# Redesigning a nanobody against a rhodanese domain protein

The target, a rhodanese domain protein from Alphaproteobacteria: MTIKGATTVDADGVVKLIEANANLVILDNRKEGDYAAGHIEGAVRLIDTDITGPDVLAKHIAAKTNPALFYCNGVKCGRAAAAAGKAIEYGYSKVYYYALGMDEWKAKGLPLVGK

The starting nanobody (VHH): EVQLQASGGGLVQAGGSLRLSCAASGRTEGLHIMAWFRQAPGKEREFVTAIRLFTGSTSYTDSVKGRFTISRDNAKNTVYLEMNSLKPEDTAVYYCATTSSIRARLPNIGDYGFYWGQGTQVTVSS

Here is the predicted structure of the unmutated complex.
């Protein structure tokens, strides 16, 4: 799954982004129950339908050049693609889409917080 | 709780080699980084090297690049430090450390939830 204007990453790519970017904003585009049950360390929940305009993203992503990662549960969840698409529309230049999402993260045994 | 066992230290002449091991046991799920630190007499503990267990990505402090190699055996929850071309300034107690924090930043780990093992003494004679 790809999104024009975004860089698609897998779990290895997410780990590398976290390593390389101390200022990486991680946005969990899932429902509240999923987020509470476990999420990527440092992720802030922001479901795509709450992104009603550029001001919403500006509260989370300080500059248009600040890297931002969007994820949901997997490729069948459209929320991360929708949220990333809005970021691209609003002019963010370093948009990352974690398409395989939490399903892959859990399958690979990577750490969770929030349980 | 996770437990770390460091071993393999000893006395070696300058130019020699040693291999250290760090085995993790107990609560090992989600461990992400295994690292080596060292502390020489009268000095602060310093970062030596680390490996990210998921990716295999490694980092080294400048003074050991080309001489030390970190590697992993994920099936045994163990990392190894091959130390070659040892110098008297490598003399220190070597500590292994680990964390499940994906956001921990090396080498300045502070109190980011790292678990520490007992140290193993490495002494390099001139």
């Amino acid at each position: 799954m790809t999104i024009k204007g975004a860089t698609t990453v897998d779990a290895d790519g997410v780990v590398k982004l976290i390593e390389a970017n101390a200022n990486l904003v991680i946005l969990d585009n899932r429902k509240e129950g999923d987020y509470a049950a476990g999420h990527i360390e440092g992720a802030v929940r922001l479901i795509d339908t709450d992104i009603t305009g550029p001001d919403v993203l500006a509260k989370h992503i300080a500059a248009k050049t600040n890297p931002a990662l969007f994820y949901c549960n997997g490729v069948k969840c459209g929320r991360a693609a929708a949220a990333a698409g809005k970021a691209i529309e609003y002019g963010y230049s370093k948009v990352y889409y974690y398409a395989l999402g939490m399903d892959e993260w859990k399958a690979k045994g990577l750490p969770l917080v929030g349980k | 709780e996770v437990q770390l066992q460091a071993s393999g230290g000893g006395l070696v002449q300058a130019g020699g080699s040693l291999r250290l091991s760090c085995a993790a046991s107990g609560r090992t799920e989600g461990l992400h980084i295994m690292a080596w630190f060292r502390q020489a007499p009268g000095k602060e503990r310093e970062f030596v090297t680390a490996i990210r267990l998921f990716t295999g990505s490694t980092s080294y402090t400048d003074s050991v690049k080309g001489r030390f190699t970190i590697s992993r055996d994920n099936a045994k929850n163990t990392v190894y430090l091959e130390m070659n071309s040892l110098k008297p300034e490598d003399t220190a107690v070597y500590y292994c450390a680990t964390t499940s924090s994906i956001r921990a930043r090396l080498p300045n780990i502070g109190d980011y939830g790292f678990y520490w093992g007992q140290g193993t003494q490495v002494t390099v004679s001139s």

The site combined the target's helical residues A11, D12, V15, K16, I18, E19 and K108 with its loop residues I40, E41, G109, L110 and P111. Numbering is sequential along each chain, without an antibody scheme. Edited residues are always the nanobody's, and the residues they touch are the target's.

All structures and outcomes here came from a model's prediction of the interface, not from measurements. Each trial was compared with the parent sequence, meaning the best design up to that point.

## CDR2 beside K108 and L110

Trial 1 was F54→E, replacing a ring that packed against K108 and L110. The modelled interface deteriorated, and the variant had no reliable placement. A nearby lysine might seem to invite an acid, but the ring was probably using lysine's hydrocarbon stem as a nonpolar surface.

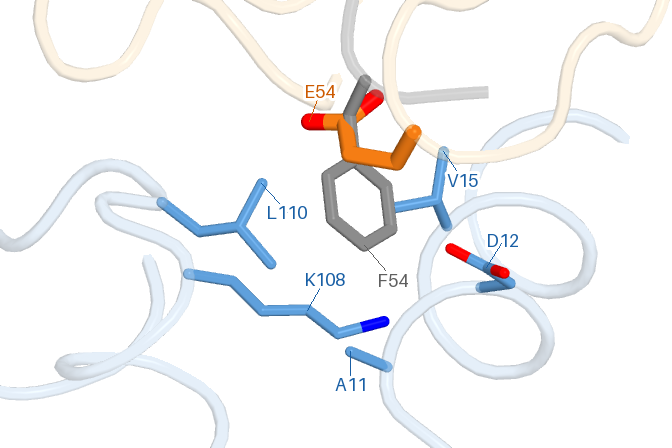
F54→E near the target's V15, K108 and L110, with the old side chain gray, the new one orange and target residues blue. Each close-up shows one of several predicted models, with close polar atoms joined by dashes; the discussion ignores those that don't recur across predictions.

Trial 2 put a shorter acid against the same residues with F54→D. Again the modelled interface deteriorated, leaving the binding mode uncertain. Neither carboxylate seemed able to replace the ring's hydrophobic packing.

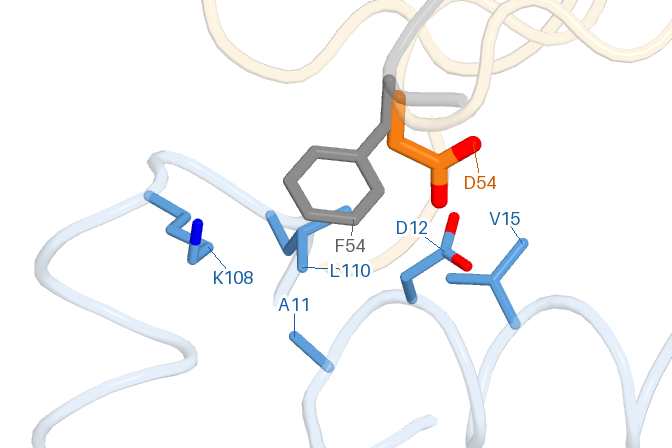
F54→D laid onto the parent's pose, near the target's V15, K108 and L110.

## CDR3 at E41

In trial 3, S101→K replaced a serine that hydrogen-bonded to E41. The modelled interface deteriorated and no dependable pose emerged. Although lysine complements glutamate's charge, it may have been too long for a spot that suited a short hydroxyl.

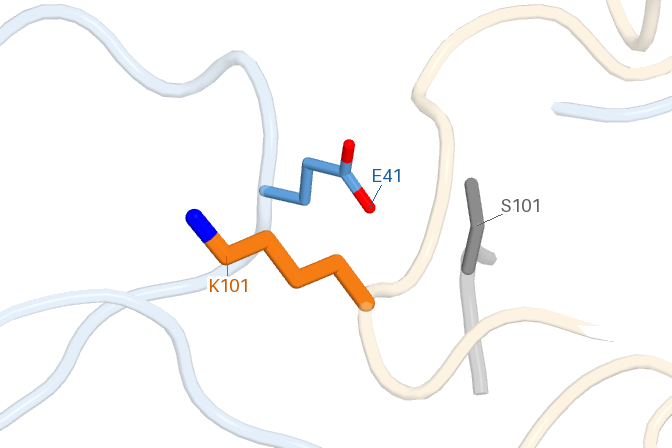
S101→K beside the target's E41.

Trial 4, R103→K, changed a residue that packed on E41 and made a backbone hydrogen bond to it. This improved the modelled interface, and the edit was carried forward. Lysine kept both interactions, while the nanobody's R105 gained packing on E19. The slimmer side chain may have let the loop settle better, though the local contacts offered no explanation.

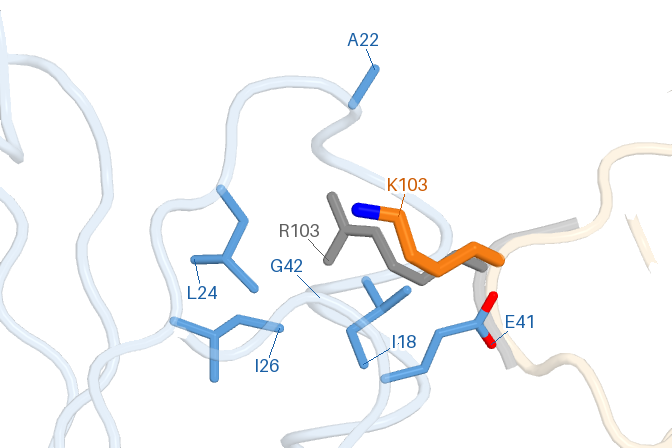
R103→K with the target's I18, A22, L24 and E41.

## The arginines at E19

Trial 5 combined R52→Y + R105→K. R52 had packed on E19 and formed a salt bridge with it. R105 had packed on E19 and A22 and hydrogen-bonded to the backbone of I18 and E19. The modelled interface deteriorated sharply, with no trustworthy pose. Tyrosine may have crowded the helix, or lysine may have failed to reproduce arginine's hydrogen bonds, but the pair could not be separated.

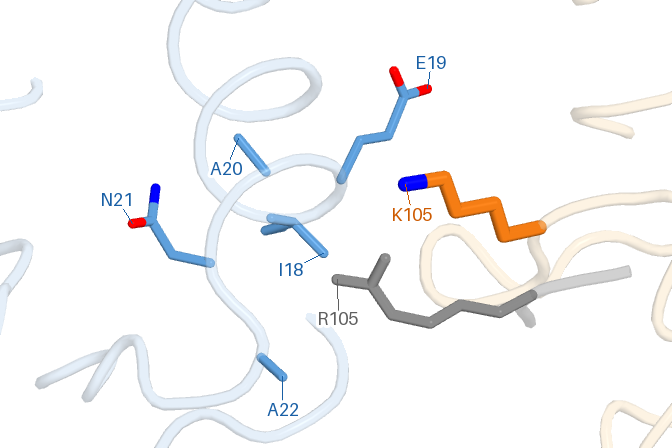
R105→K beside the target's I18, E19 and A22.

## CDR1 and CDR2 between V15 and P111

Trial 6 made G30→N, where glycine only grazed G109 and P111. The result was a deterioration of the modelled interface and an unresolved pose. Glycine may have allowed a close approach or a backbone shape that a side chain hindered.

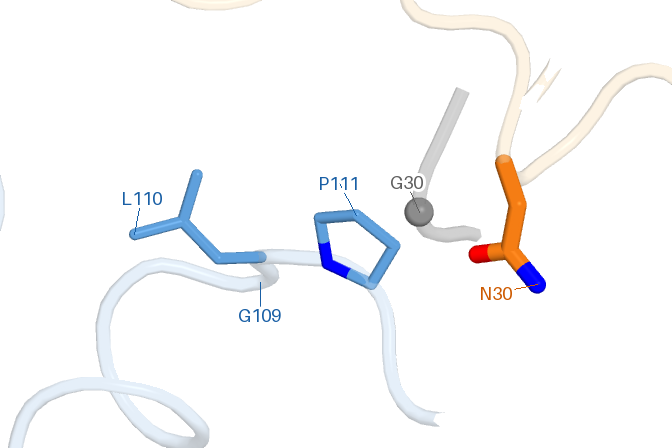
G30→N beside the target's G109, L110 and P111.

Trial 7 was F54→W. In the parent sequence, the phenylalanine by then lay against A11, D12, V15, K108 and L110. The modelled interface deteriorated greatly, and the nanobody could not be placed with confidence. Tryptophan is also aromatic, so its extra bulk was the likely problem.

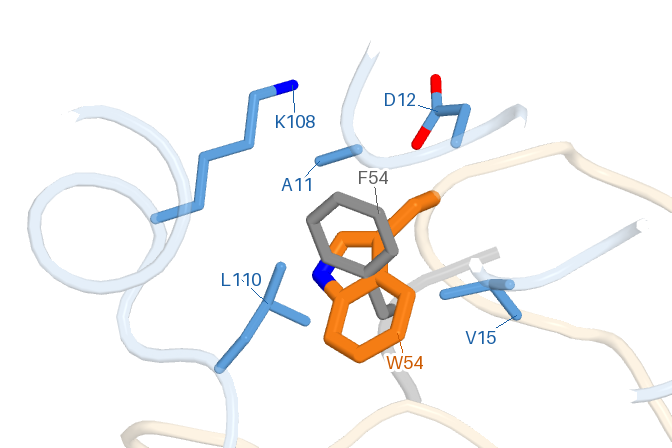
F54→W among the target's A11, D12, V15, K108 and L110.

With H32→Y, trial 8 replaced a histidine in only light contact with V15 and L110. The modelled interface improved, and tyrosine joined the parent sequence. Its ring packed on V15, L110 and P111, and it hydrogen-bonded to E19. Tyrosine apparently had the reach to cover a nonpolar patch while offering a hydroxyl to the acid at its edge.

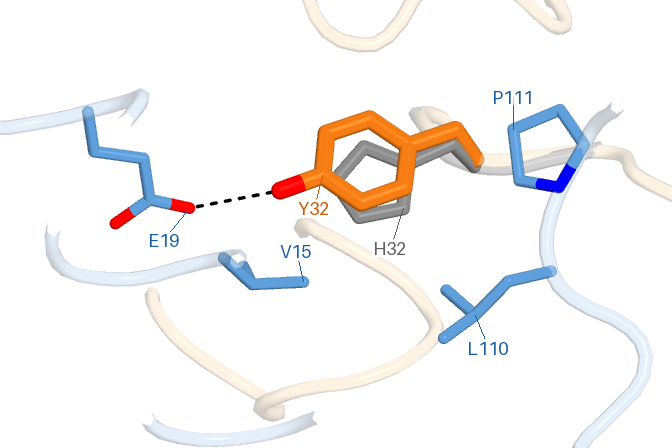
H32→Y with the target's V15, E19, L110 and P111.

Trial 9 paired G30→R + Y32→G, changing the glycine that skimmed G109, L110 and P111 and the tyrosine just described. Together they made the modelled interface deteriorate. R30 hydrogen-bonded to the L110 backbone and packed on L110, P111 and L112, but G32 made no lasting contact. Elsewhere in the nanobody, T55 gained packing on V15 and I102 lost its packing on E41. The new contacts probably could not repay the missing tyrosine, though neither edit was tested alone.

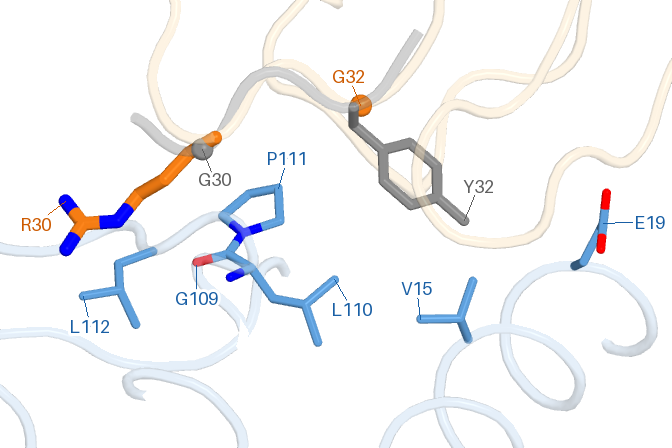
G30→R + Y32→G with the target's V15, E19, L110, P111 and L112.

## CDR2 along the V15 helix

Trial 10 was R52→V + N108→D. R52 still packed on E19 and formed its salt bridge, whereas the nanobody's N108 had no stable target contact. The modelled interface improved, so both edits were kept. V52 merely brushed E19, and D108 also lacked a stable contact. The salt bridge was evidently dispensable in this setting, perhaps because the nanobody's Y32 and R105 already engaged the E19 region. The contacts did not reveal which edit helped.

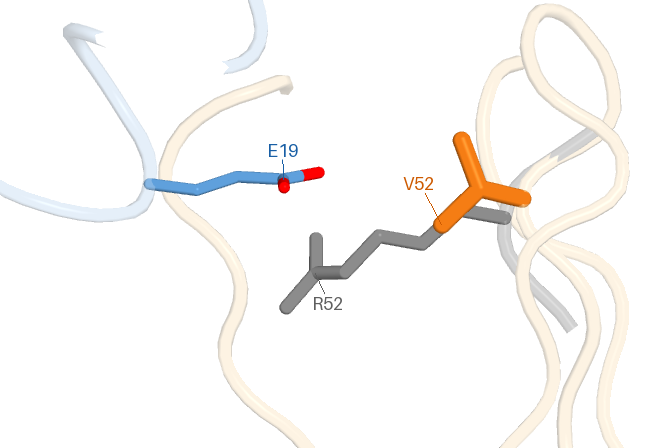
R52→V beside the target's E19.

Trial 11, T55→I, changed a threonine that scarcely reached V15. A large improvement in the modelled interface followed, and the edit was retained. Isoleucine packed on V15 and K16, plausibly because swapping a hydroxyl for more hydrocarbon suited the valine and the lysine's stem.

Other nanobody contacts shifted too. Y32 and V52 gained packing on E19, and R105 formed a salt bridge with it, while Y32 lost its packing on L110 and I102 its packing on W105.

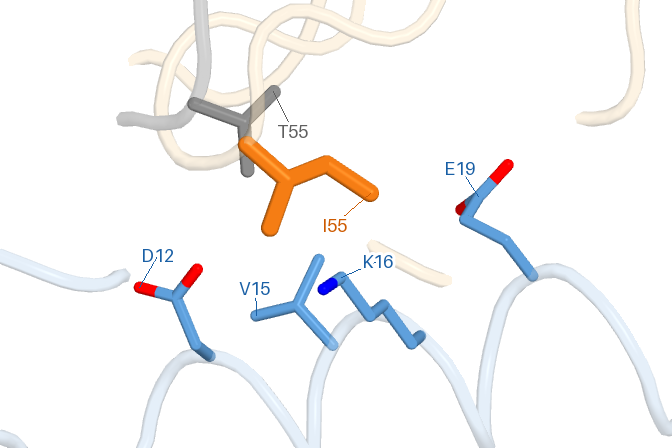
T55→I with the target's D12, V15, K16 and E19.

In trial 12, I55→W replaced that isoleucine against V15 and K16. The modelled interface deteriorated severely, and no convincing pose remained. Taken with threonine, this suggested room for a medium-sized hydrophobic side chain but not a broad indole.

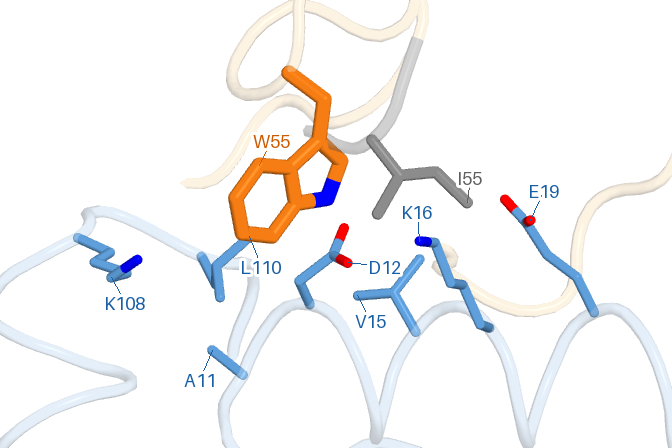
I55→W among the target's D12, V15, K16 and E19.

## CDR3 between I18 and V113

Trial 13 introduced I102→R. The isoleucine had packed on I18 and E41, with a backbone hydrogen bond to E41. The modelled interface deteriorated steeply and the pose became uncertain. Despite the neighbouring acid, arginine probably forced a long, charged group into largely nonpolar surroundings.

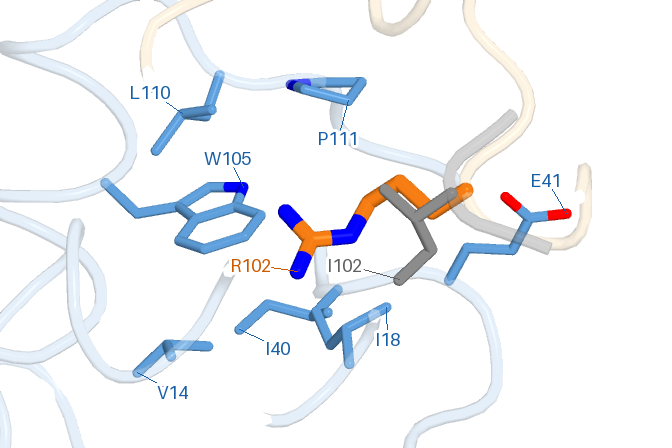
I102→R laid onto the parent's pose, near the target's I18, I40, E41, W105 and P111.

Trial 14 joined S100→I + S101→Y. S100 had lightly touched E41 and P111, and S101 had hydrogen-bonded to E41. Here the modelled interface deteriorated a great deal. I100 only grazed E41, P111 and L112, while Y101 packed on E41 and V113 without the hydrogen bond. Losing that bond would also fit the lysine result at 101, although I100 could have contributed.

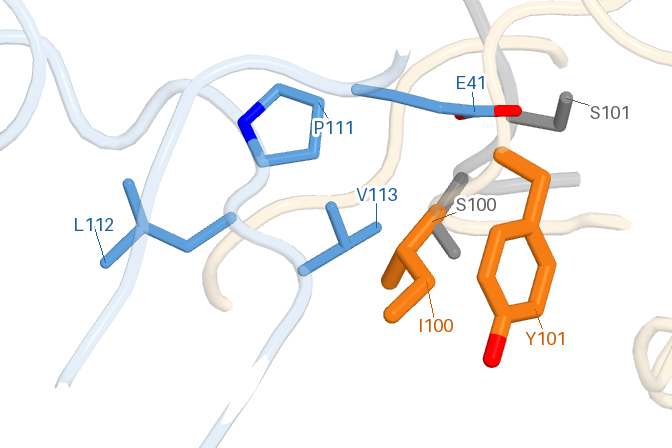
S100→I + S101→Y with the target's E41, P111, L112 and V113.

## The patch from A11 to L110

Trial 15 was F54→V, at the ring spanning A11, D12, V15, K108 and L110. The modelled interface deteriorated markedly. Valine packed only on K108 and L110. The nanobody's G30 lost a backbone hydrogen bond to G109, and Y32 lost its hydrogen bond and packing with E19. In exchange, Y32 gained packing on L110, and I102 on W105 and P111. Valine was probably too short to bridge the patch, letting the neighbouring loops shift.

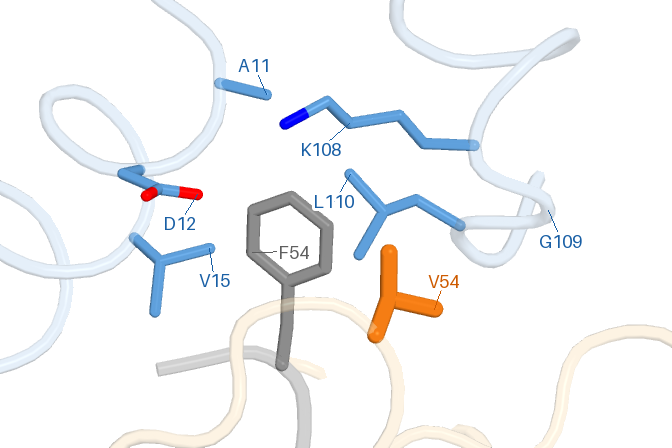
F54→V among the target's A11, D12, V15, K108 and L110.

## What this target wants

The best design came from trial 11 and carried H32→Y + R52→V + T55→I + R103→K + N108→D. Its modelled interface was confidently predicted and greatly improved over the start.

The final sequence: EVQLQASGGGLVQAGGSLRLSCAASGRTEGLYIMAWFRQAPGKEREFVTAIVLFIGSTSYTDSVKGRFTISRDNAKNTVYLEMNSLKPEDTAVYYCATTSSIKARLPDIGDYGFYWGQGTQVTVSS

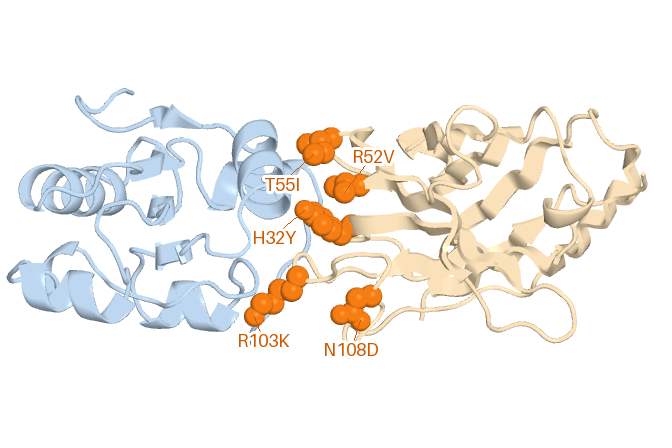
The final complex, with the target pale blue, the nanobody pale orange and side chains that differ from the start as orange spheres.

The predictions favored well-fitted nonpolar side chains around the target's V15. That meant phenylalanine at nanobody position 54, reaching across to K108 and L110, and isoleucine at 55, against V15 and K16. Tyrosine at 32 added both packing and a hydrogen bond to E19.

In CDR3, they favored a small hydrogen-bonding serine at 101 and a hydrophobic isoleucine at 102, both engaging the target's E41, with lysine at 103 packed alongside. The nanobody's R105 held the I18 backbone and E19, and its G30 hydrogen-bonded backbone to backbone with G109. Valine at 52 and aspartate at 108 were supported only as a pair.

The predictions argued against tryptophan at 54 or 55, valine at 54 and asparagine at 30. They also discouraged choosing a residue just to oppose a nearby charge, since acids at 54, lysine at 101 and arginine at 102 all made the modelled interface deteriorate.